Q: The target is an ATP-binding cassette domain-containing protein from Bacillales, and this sequence may be one domain of it: HKTIEDNVAFGLKMQKVGKKKRLNAARSMLDHVGLSGFGRRFPEELSGGQQQRVALARALVANPRVLLMDEPFSALDKKKKKQR
The binder is an antibody Fv, a VH and a VL domain, and it starts as: VH: QVQLVQSGAEVKKPGASVKVSCKASGYTFDKYFISWVRQAPGQGIEWMGWILIDLGIKNYAQKVQGRVTMTTDRSTSTAYMDLRSLRSDDTAVYYCARLELDTKTSGPLDFKDMVWGQGTTVTVSS VL: DVVMTQSPLSLPVTLGQPASISCRSSQSLLHSNGNSYLNWFQQRPGQSPRRLIYKASNRDSGVPDRFSGSGSGTDFTLKISRVEAEDVGFYYCMQNLGLSFTFGGGTKVEIK

Folding the sequences together gives this model.
């Protein structure tokens, strides 16, 4: 039984990517597909739609460049967050 | 029960744009991929891109990158493919397909089911 | 991009006889899970494409068992054990190992 983040990172594990690095990549990809904070859950805890997002994250983790949102318009609309 | 019904044939001049619609029924629209392909007369099939409807995540074929936009309207369960700056070699039948991802595999985008629209003929001529 | 090359381009066949179509990819389609991500599509005249085979050798739902796929890695074959009249049309291989799909150029099957 693998957690979702282990499932997403499996291909990187087979490529011998270190544990910290591959799990960080998996968590980042889970954030990108709208599953922030789900990394420690098991696949059986997810709806069918959430399982599809996990499968997408697993497919994309090695190639994040093909994951296209409307990034140019997002960049034009962003306001710099002020610290302080 | 599951159907994809596409918009009707279009005749366009070079430099114009075309927007083909693909209306879905018989399933929950938001949870699937829509892929678009085209086929020029007497030629093979060319993949144009896909969109994951739920998140708006898209991937376009490099050959049409910059001229194509794939969108959805969830209120009407309709996907759209907008192709701009039309050329005569864009003359083709355009198909949409619903792709259902197999979530029980450890592989890439493994699709366990595909449903096709009927096709939309787009003719670009002077 | 992964290039998919089909042969032959045209395949005249006699009804009831076998037919065989080859597809070669420029890169291995074999995934670490042991599957090769190669599909075969049929397109009858005037119709939408229909998937016949996925992951090299699995028949899709409703596909007659006279269709079979074989091969792994870079070399794949679609076989029709006994060609029927409704098998006329074009056949395409397609790879989905990556996130950008590519099709072969197609093979026209026709009755001579």
């Amino acid at each position: 039984h693998k957690t979702i983040e282990d499932n997403v990172a499996f291909g990187l594990k087979m490529q011998k990517v270190g544990k910290k690095k591959r799990l960080n990549a998996a968590r980042s990809m889970l954030d990108h597909v709208g599953l922030s904070g789900f990394g420690r859950r098991f696949p059986e805890e997810l709806s069918g739609g959430q399982q599809q997002r996990v499968a997408l994250a697993r497919a994309l983790v090695a190639n994040p460049r093909v994951l296209l949102m409307d990034e140019p318009f997002s960049a034009l609309d962003k306001k710099k967050k002020k610290q302080r | 029960q599951v159907q994809l019904v596409q918009s009707g044939a279009e005749v366009k001049k070079p430099g114009a744009s075309v927007k083909v619609s693909c209306k879905a029924s018989g399933y929950t629209f938001d949870k699937y991929f829509i892929s678009w392909v085209r086929q020029a007369p007497g030629q093979g099939i060319e993949w144009m891109g896909w969109i994951l409807i739920d998140l708006g995540i898209k991937n376009y074929a490099q050959k049409v990158q910059g001229r194509v936009t794939m969108t959805t309207d969830r209120s009407t369960s309709t996907a759209y493919m907008d192709l701009r700056s039309l050329r005569s070699d864009d003359t083709a039948v355009y198909y949409c397909a619903r792709l259902e991802l197999d979530t029980k595999t450890s592989g890439p985008l493994d699709f366990k089911d595909m449903v096709w629209g009927q096709g939309t003929t787009v003719t670009v001529s002077s | 991009d992964v290039v998919m090359t089909q042969s032959p381009l045209s395949l005249p066949v006699t009804l009831g006889q076998p037919a065989s179509i080859s597809c070669r990819s420029s890169q291995s389609l074999l995934h670490s899970n042991g599957n090769s991500y190669l599909n075969w599509f049929q397109q009858r005249p005037g119709q939408s494409p229909r998937r016949l085979i996925y992951k090299a050798s699995n028949r899709d739902s409703g596909v007659p068992d006279r269709f079979s796929g074989s091969g792994s890695g870079t070399d794949f074959t679609l076989k029709i054990s006994r060609v029927e009249a409704e098998d006329v049309g074009f056949y395409y291989c397609m790879q989905n190992l990556g996130l950008s799909f590519t099709f072969g150029g197609g093979t026209k099957v026709e009755i001579k």
What does the site on the target look like?

A: It is mostly helical. Nonpolar residues (Phe10, Met14, Val33, Ala55, Leu56, Ala59, Leu60, Val66, Leu76) lie among polar Gln51 and Gln52 and positively charged Arg53, Arg58, Arg65 and Lys79. Lys2, Asn63 and Pro72 are in loops. Binder residues carry the prefix H: or L:, numbered sequentially along each chain; target residues carry none. Structures and outcomes alike are computed by a prediction model, and no experiment has checked them. The starting design has no reliably placed pose, so its contacts cannot be read.

Q: The first variant combines H:N59P, in CDR-H2, with H:L109N, in CDR-H3. How does it fare?

A: It is predicted to bind worse than the starting design, which remains the running best. Neither position is reliably placed before or after, so the contacts give no explanation. The pair puts a rigid proline in one loop and trades a nonpolar side chain for a polar one in the other, and nothing separates the two effects.

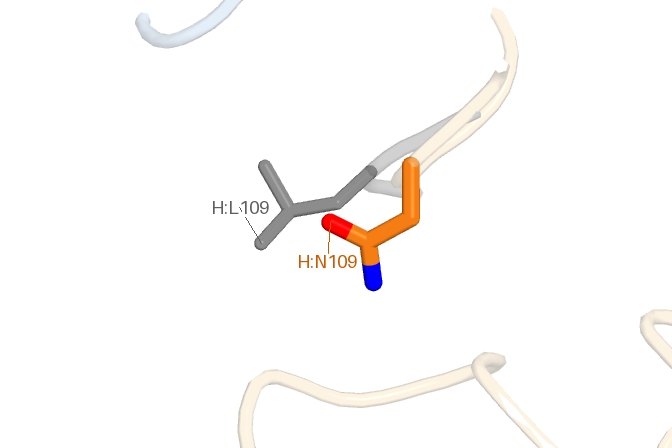
H:L109N, with the old side chain gray and the new one orange, the old binder laid onto the new pose; target residues would be blue, but none is close enough to be drawn. These views use one predicted model apiece and draw its polar contacts as dashes; the text goes by what most predictions agree on, which may be fewer bonds.

Q: Next come two exchanges between nonpolar side chains in CDR-H2, H:L55V and H:I57L. What do they do?

A: Computed binding stays about level, and the starting design is kept. Again neither residue has a dependable position before or after. All that can be said is that both substitutions preserve nonpolar character while slightly altering size or shape.

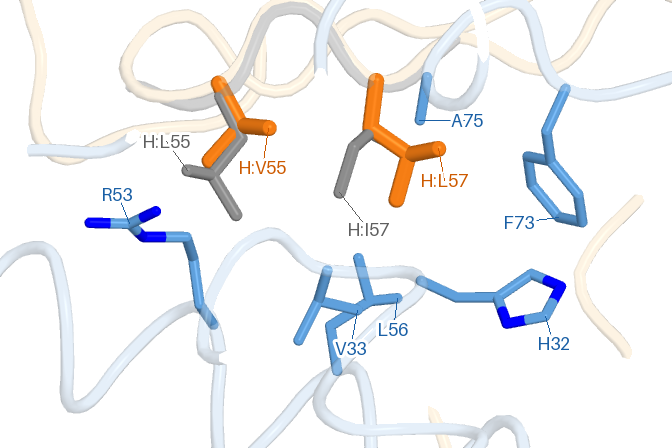
H:I57L and H:L55V, the old binder laid onto the new pose, near target residues His32, Val33, Arg53, Leu56, Phe73 and Ala75.

Q: What about H:L52F in CDR-H2 together with L:L99I in CDR-L3?

A: This variant is predicted to bind better and becomes the running best, carrying both substitutions. Contacts can now be read: H:Phe52 lies against the target's Leu56, and L:Ile99 meets Ala59, Leu60 and Asn63. Nonpolar side chains plausibly suit this largely nonpolar patch, but the old residues' contacts are unknown and the two changes came together, so neither gets the credit.

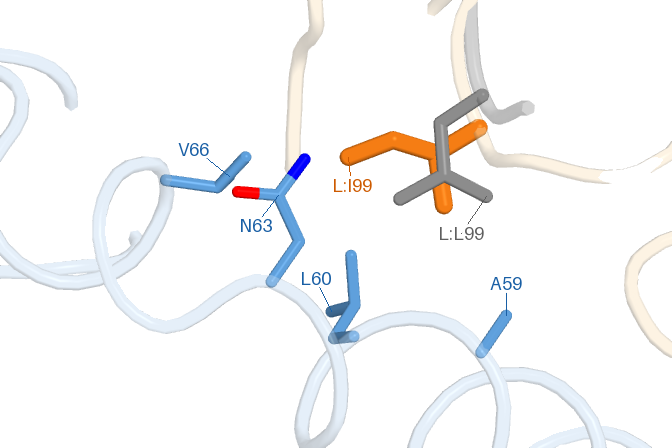
L:L99I, beside target residues Ala59, Leu60, Asn63 and Val66.

Q: H:D30E in CDR-H1 keeps the negative charge, while H:F52P in CDR-H2 replaces the aromatic ring with proline. What is the result?

A: Computed binding hardly changes, so the running best stands. H:Asp30 has no lasting contact with the target, and neither does H:Glu30. H:Pro52 still rests on Leu56, as H:Phe52 did. The pose shifts and H:Trp50 also reaches Leu56, which may compensate for the lost ring.

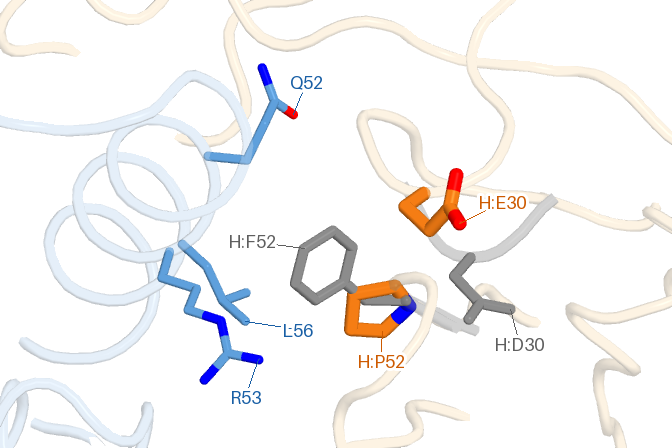
H:F52P and H:D30E, with target residues Gln52, Arg53 and Leu56.

Q: Two more in CDR-H2: H:D54A removes a charge, and H:G56L adds a bulky nonpolar side chain. What follows?

A: The variant is expected neither to help nor to hurt appreciably, and it is not carried forward. H:Asp54 forms a salt bridge with the target's Arg53, whereas H:Ala54 only grazes that residue. H:Gly56 has a slight contact with Asp77, and H:Leu56 has no stable one. The pose also moves, and the contacts do not show what offsets the missing salt bridge.

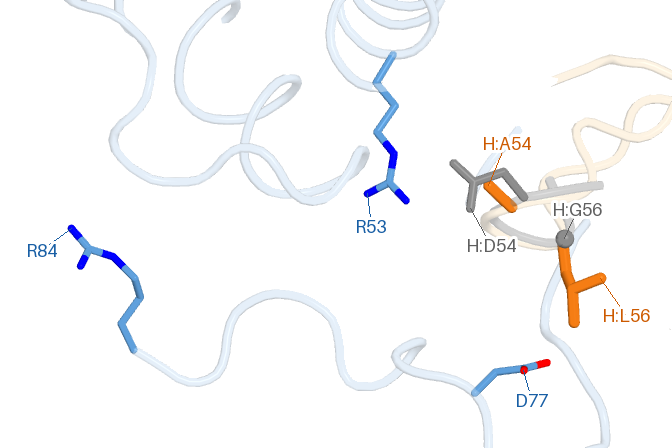
H:D54A and H:G56L, near target residues Arg53, Asp77 and Arg84.

Q: H:N59L in CDR-H2 and H:E100M in CDR-H3 both swap a polar or charged side chain for a nonpolar one. Does that matter?

A: Predicted affinity is about the same, and the running best is unchanged. H:Asn59 makes only a faint contact with Met69, while H:Leu59 settles against Val66 in a shifted pose. Position H:100 touches Gln52 lightly with either residue. The new nonpolar contact brings no visible predicted gain.

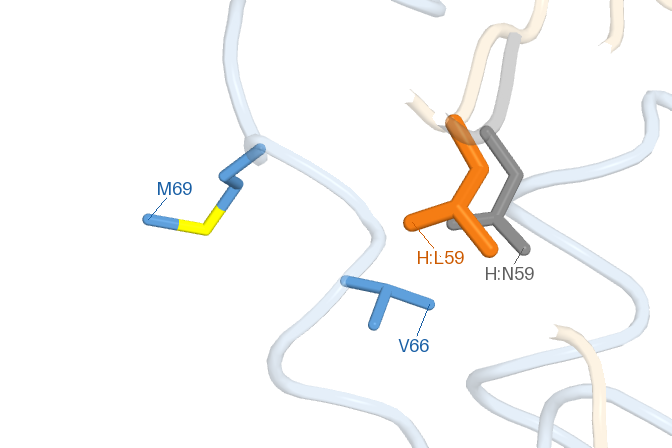
H:N59L, with target residues Val66 and Met69.

Q: H:I53V trims a nonpolar side chain in CDR-H2, and H:L101R puts a positive charge in CDR-H3. What happens?

A: The variant is predicted to bind far worse, so the running best stays. H:Leu101 sits against the target's Ala55, and H:Ile53 has no steady contact. After the change, neither position is placed with confidence. A likely reason is that a large, charged arginine suits the nonpolar surface at Ala55 poorly, though the paired edit leaves that unproven.

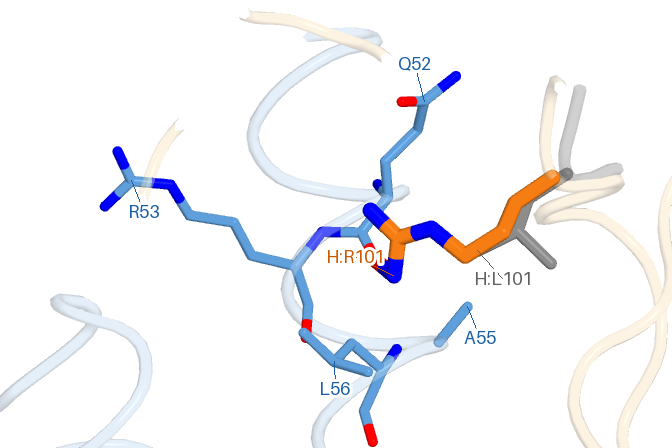
H:L101R, near target residues Gln52, Arg53, Ala55 and Leu56.

Q: Now H:G56A, a small addition in CDR-H2, with H:E100I, which removes a negative charge from CDR-H3. How do they do?

A: Together they are predicted to boost binding, and both join the running best. The contacts do not say why. H:Gly56 touches Asp77 slightly and H:Ala56 has no lasting contact, while H:Glu100 and H:Ile100 both meet Gln52 only lightly. The gain cannot be assigned to either substitution.

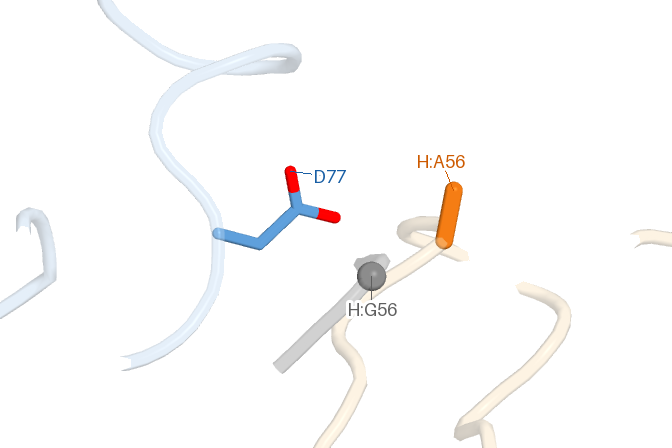
H:G56A, with target residue Asp77.

Q: In CDR-H2, H:F52D replaces an aromatic side chain with a charged one, and H:L55W brings in a larger aromatic. What is the effect?

A: This variant is expected to reduce affinity, and it is set aside. H:Phe52 covers Gln52, Arg53 and Leu56; H:Asp52 instead hydrogen-bonds to Gln52. H:Leu55 lies on Val33 and Arg53, and H:Trp55 keeps both while adding Gly34 and Lys80. The pose shifts: H:Tyr32 leaves Gln52, and H:Leu101 exchanges its backbone hydrogen bond to Gln52 for side-chain packing there. Losing nonpolar contact with Leu56 at H:52 may contribute.

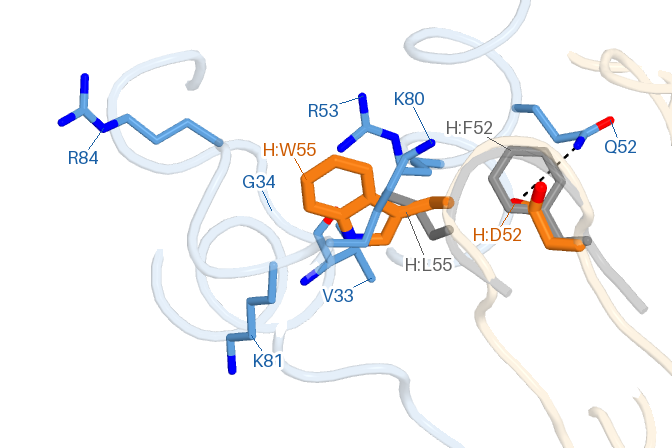
H:L55W and H:F52D, near target residues Val33, Gly34, Gln52, Arg53, Lys80, Lys81 and Arg84.

Q: H:L101D places a negative charge in CDR-H3, and L:S32T adds a little bulk in CDR-L1. Where does that lead?

A: Computed binding goes down, and the running best is retained. H:Leu101 touches Ala55 and Leu56, and its backbone hydrogen-bonds to Gln52. H:Asp101 keeps the backbone bond and Ala55, loses Leu56, and gains a salt bridge with Arg58. L:Ser32 and L:Thr32 both rest on Met14. In the shifted pose H:Trp50 and H:Ile57 take up contact with Leu56. Perhaps the new salt bridge does not repay the lost nonpolar side chain.

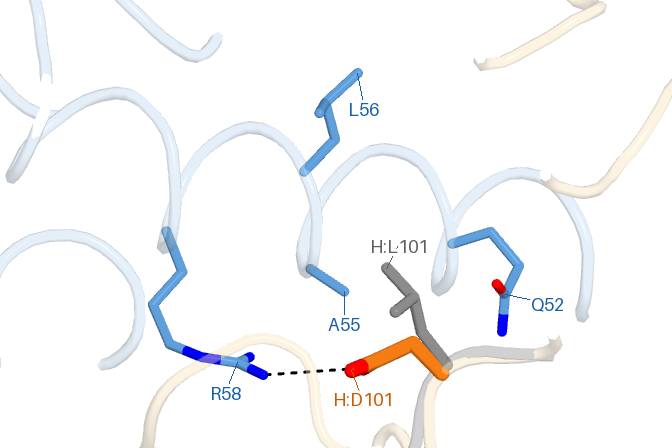
H:L101D, with target residues Gln52, Ala55, Leu56 and Arg58.

Q: H:S106G strips a side chain from CDR-H3, and L:I99L exchanges one nonpolar isomer for another in CDR-L3. Any difference?

A: Little in the predictions, so neither is adopted. H:Ser106 sits on Phe10, while H:Gly106 only skims Phe10, Gly11 and Arg58. L:Ile99 contacts Ala59 and Leu60, and L:Leu99 extends to Asn63 and Val66. H:Thr103 loses its contact with Gln52. The broader light-chain contact may balance the losses in CDR-H3.

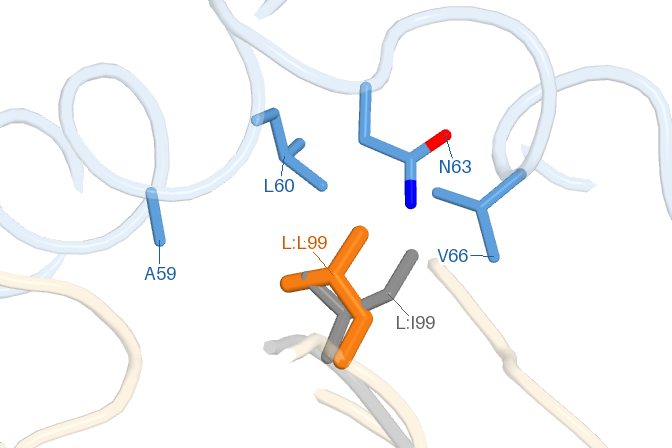
L:I99L, the old binder laid onto the new pose, near target residues Ala59, Leu60, Asn63 and Val66.

Q: H:K31S removes a positive charge in CDR-H1, and H:P108L replaces a proline in CDR-H3. What changes?

A: Predicted binding is nearly unchanged, though the contacts rearrange; the running best remains. H:Lys31 brushes Gly49 and Gln52, whereas the backbone of H:Ser31 hydrogen-bonds to Gln52. H:Pro108 lightly meets Arg58 and Ala59, and H:Leu108 has no steady contact. In the moved pose H:Lys58 forms a salt bridge with Asp70 and H:Asn59 reaches Val66. Against that, H:Tyr32 leaves Gln52, H:Phe52 leaves Arg53, and H:Leu101 loses its backbone bond to Gln52. Gains and losses may roughly cancel.

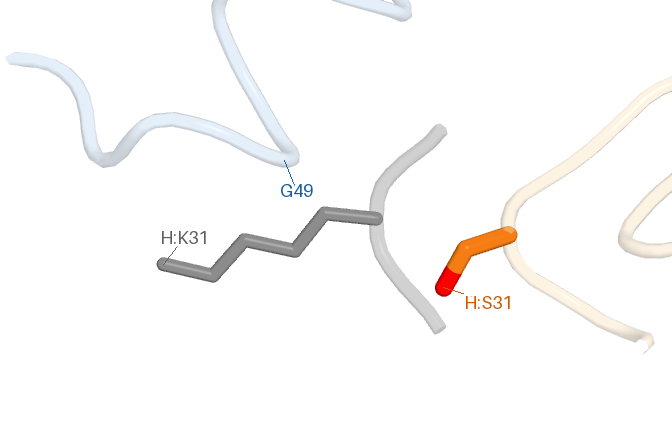
H:K31S, with target residue Gly49.

Q: Two charged residues in CDR-H2 become nonpolar: H:D54L and H:K58V. How does the variant compare?

A: It is predicted to bind worse and is not kept. H:Asp54 holds its salt bridge with Arg53; H:Leu54 merely lies against that arginine. H:Lys58 has no steady contact, and H:Val58 grazes Leu67, Leu68 and Asp70. The pose shifts too. A nonpolar leucine is probably a poorer partner for a charged arginine, but H:D54A also lost the salt bridge, in a variant with little predicted change, so that loss alone is not a sufficient explanation.

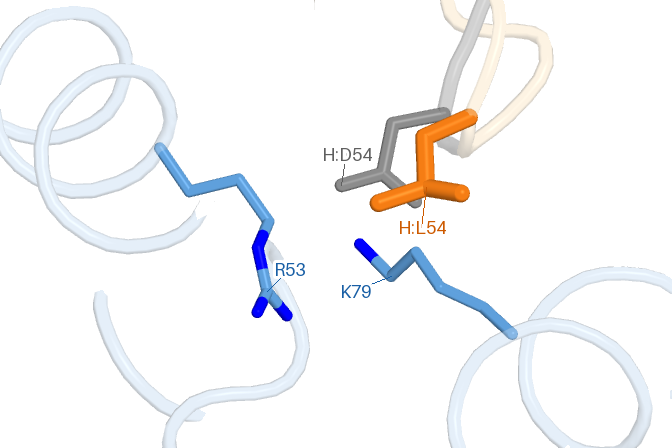
H:D54L, the old binder laid onto the new pose, near target residues Arg53 and Lys79.

Q: H:K31T in CDR-H1 and H:F52M in CDR-H2 come next, the latter trading an aromatic for a flexible nonpolar side chain. What do they do?

A: Computed binding is essentially flat, and the running best stays as it is. H:Lys31 and H:Thr31 both touch Gly49 and Gln52 only lightly. H:Met52 covers the same Gln52, Arg53 and Leu56 as H:Phe52, which may be why the exchange is tolerated. L:Ile99 loses contact with Ala59.

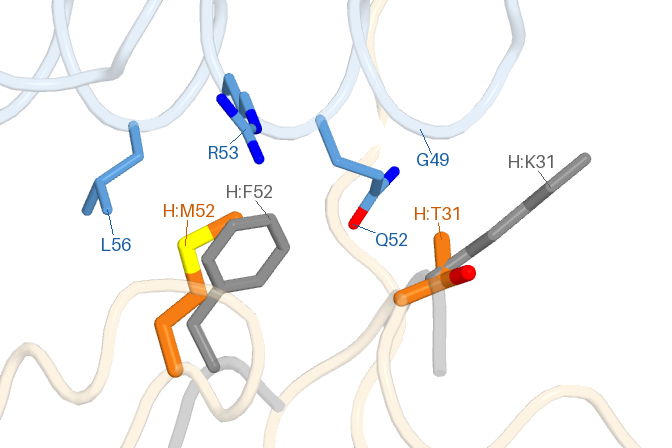
H:F52M and H:K31T, with target residues Gly49, Gln52, Arg53 and Leu56.

Q: H:I57V shortens a nonpolar side chain in CDR-H2, and H:G107N adds a polar one in CDR-H3. What is the outcome?

A: The pair is expected to hurt binding, so it is dropped. H:Ile57 has light contacts with Leu56, Phe73 and Leu76, while H:Val57 rests more firmly on Leu56. The backbone of residue H:107 hydrogen-bonds to Arg58 either way. Elsewhere, L:Ile99 comes away from Ala59 and Leu60, and that lost nonpolar contact may be part of the reason.

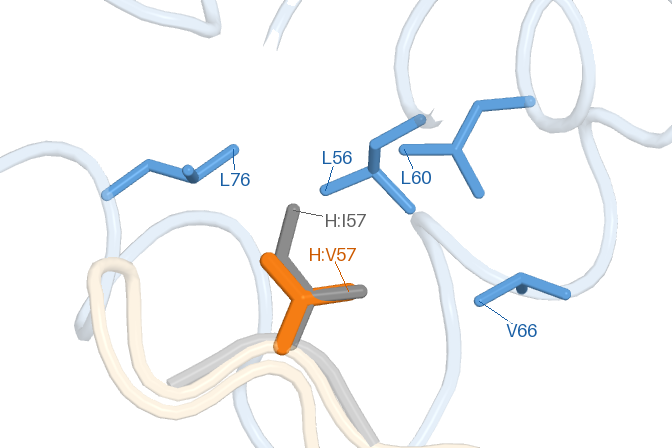
H:I57V, the old binder laid onto the new pose, near target residues Leu56, Leu60, Val66 and Leu76.

Q: H:Y32G removes an aromatic side chain from CDR-H1, and H:S106L puts a nonpolar one in CDR-H3. How does this variant do?

A: It is predicted to bind better and becomes the running best, with both substitutions carried. H:Tyr32 lies on Gln52, and H:Gly32 scarcely reaches it. H:Ser106 meets only Phe10, while H:Leu106 covers Lys2, Asn7 and Phe10. L:Asp1 also gains a salt bridge with Arg65. The larger nonpolar contact at Phe10 plausibly helps, but the paired edit prevents a firm assignment.

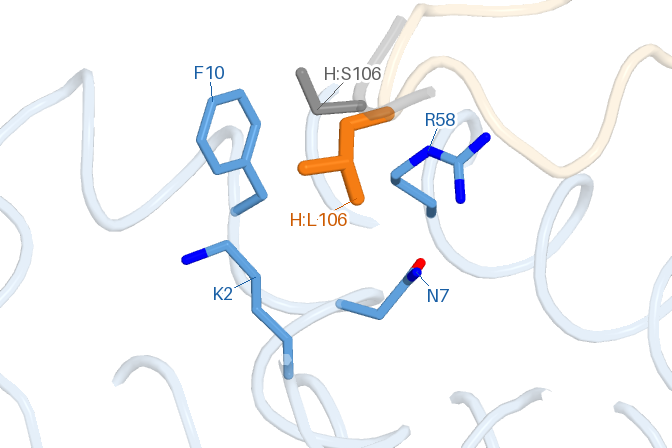
H:S106L, with target residues Lys2, Asn7, Phe10 and Arg58.

Q: Which design is best overall, and how does it compare with the start?

A: It is this last running best, predicted to bind far better than the starting design and with a confidently modelled interface. It carries H:Y32G, H:L52F, H:G56A, H:E100I, H:S106L and L:L99I.
Its sequence is: VH: QVQLVQSGAEVKKPGASVKVSCKASGYTFDKGFISWVRQAPGQGIEWMGWIFIDLAIKNYAQKVQGRVTMTTDRSTSTAYMDLRSLRSDDTAVYYCARLILDTKTLGPLDFKDMVWGQGTTVTVSS VL: DVVMTQSPLSLPVTLGQPASISCRSSQSLLHSNGNSYLNWFQQRPGQSPRRLIYKASNRDSGVPDRFSGSGSGTDFTLKISRVEAEDVGFYYCMQNLGISFTFGGGTKVEIK

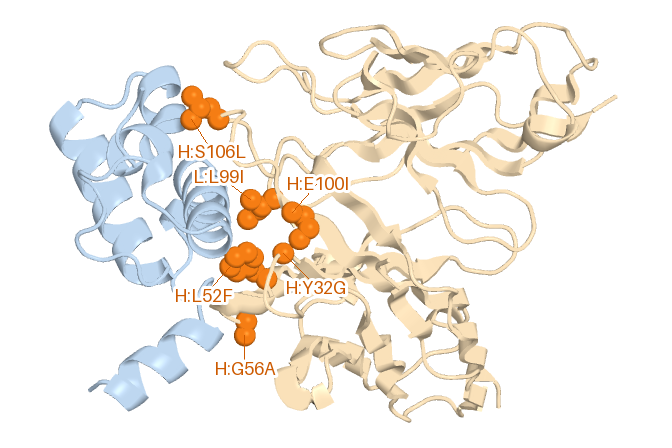
The whole final complex, with the target pale blue, the binder pale orange, and the side chains that differ from the start shown as orange spheres.

Q: So what does this target want from a binder?

A: The predictions favor nonpolar side chains over the patch around Ala55, Leu56, Ala59 and Leu60. At H:101, leucine is the one to keep: the arginine and aspartate variants were both predicted to be worse, though each carried a second edit. At H:52, phenylalanine, methionine and proline all appear acceptable, while aspartate came with a predicted loss. L:99 accepts isoleucine or leucine, and H:106 favors leucine facing Phe10. H:Leu55, H:Ile57 and H:Leu109 add nonpolar contacts with Val33, Leu76 and Ala59 respectively.

Polar contacts frame that core. H:Asp54 pairs with Arg53 and L:Asp1 with Arg65, so negative charge fits at those edges, although the alanine variant suggests H:Asp54 is not indispensable. H:Thr103 hydrogen-bonds to Gln51, while H:Leu101 and H:Gly107 use their backbones to bond to Gln52 and Arg58. In CDR-L1, L:His31 meets Phe10 and L:Ser32 meets Met14.

What the predictions advise against is charge at H:52 or H:101, and leucine in place of H:Asp54. They also caution against judging by a single new contact, since several variants gained one without any predicted improvement. Because every variant paired two substitutions, these remain leanings to test one at a time.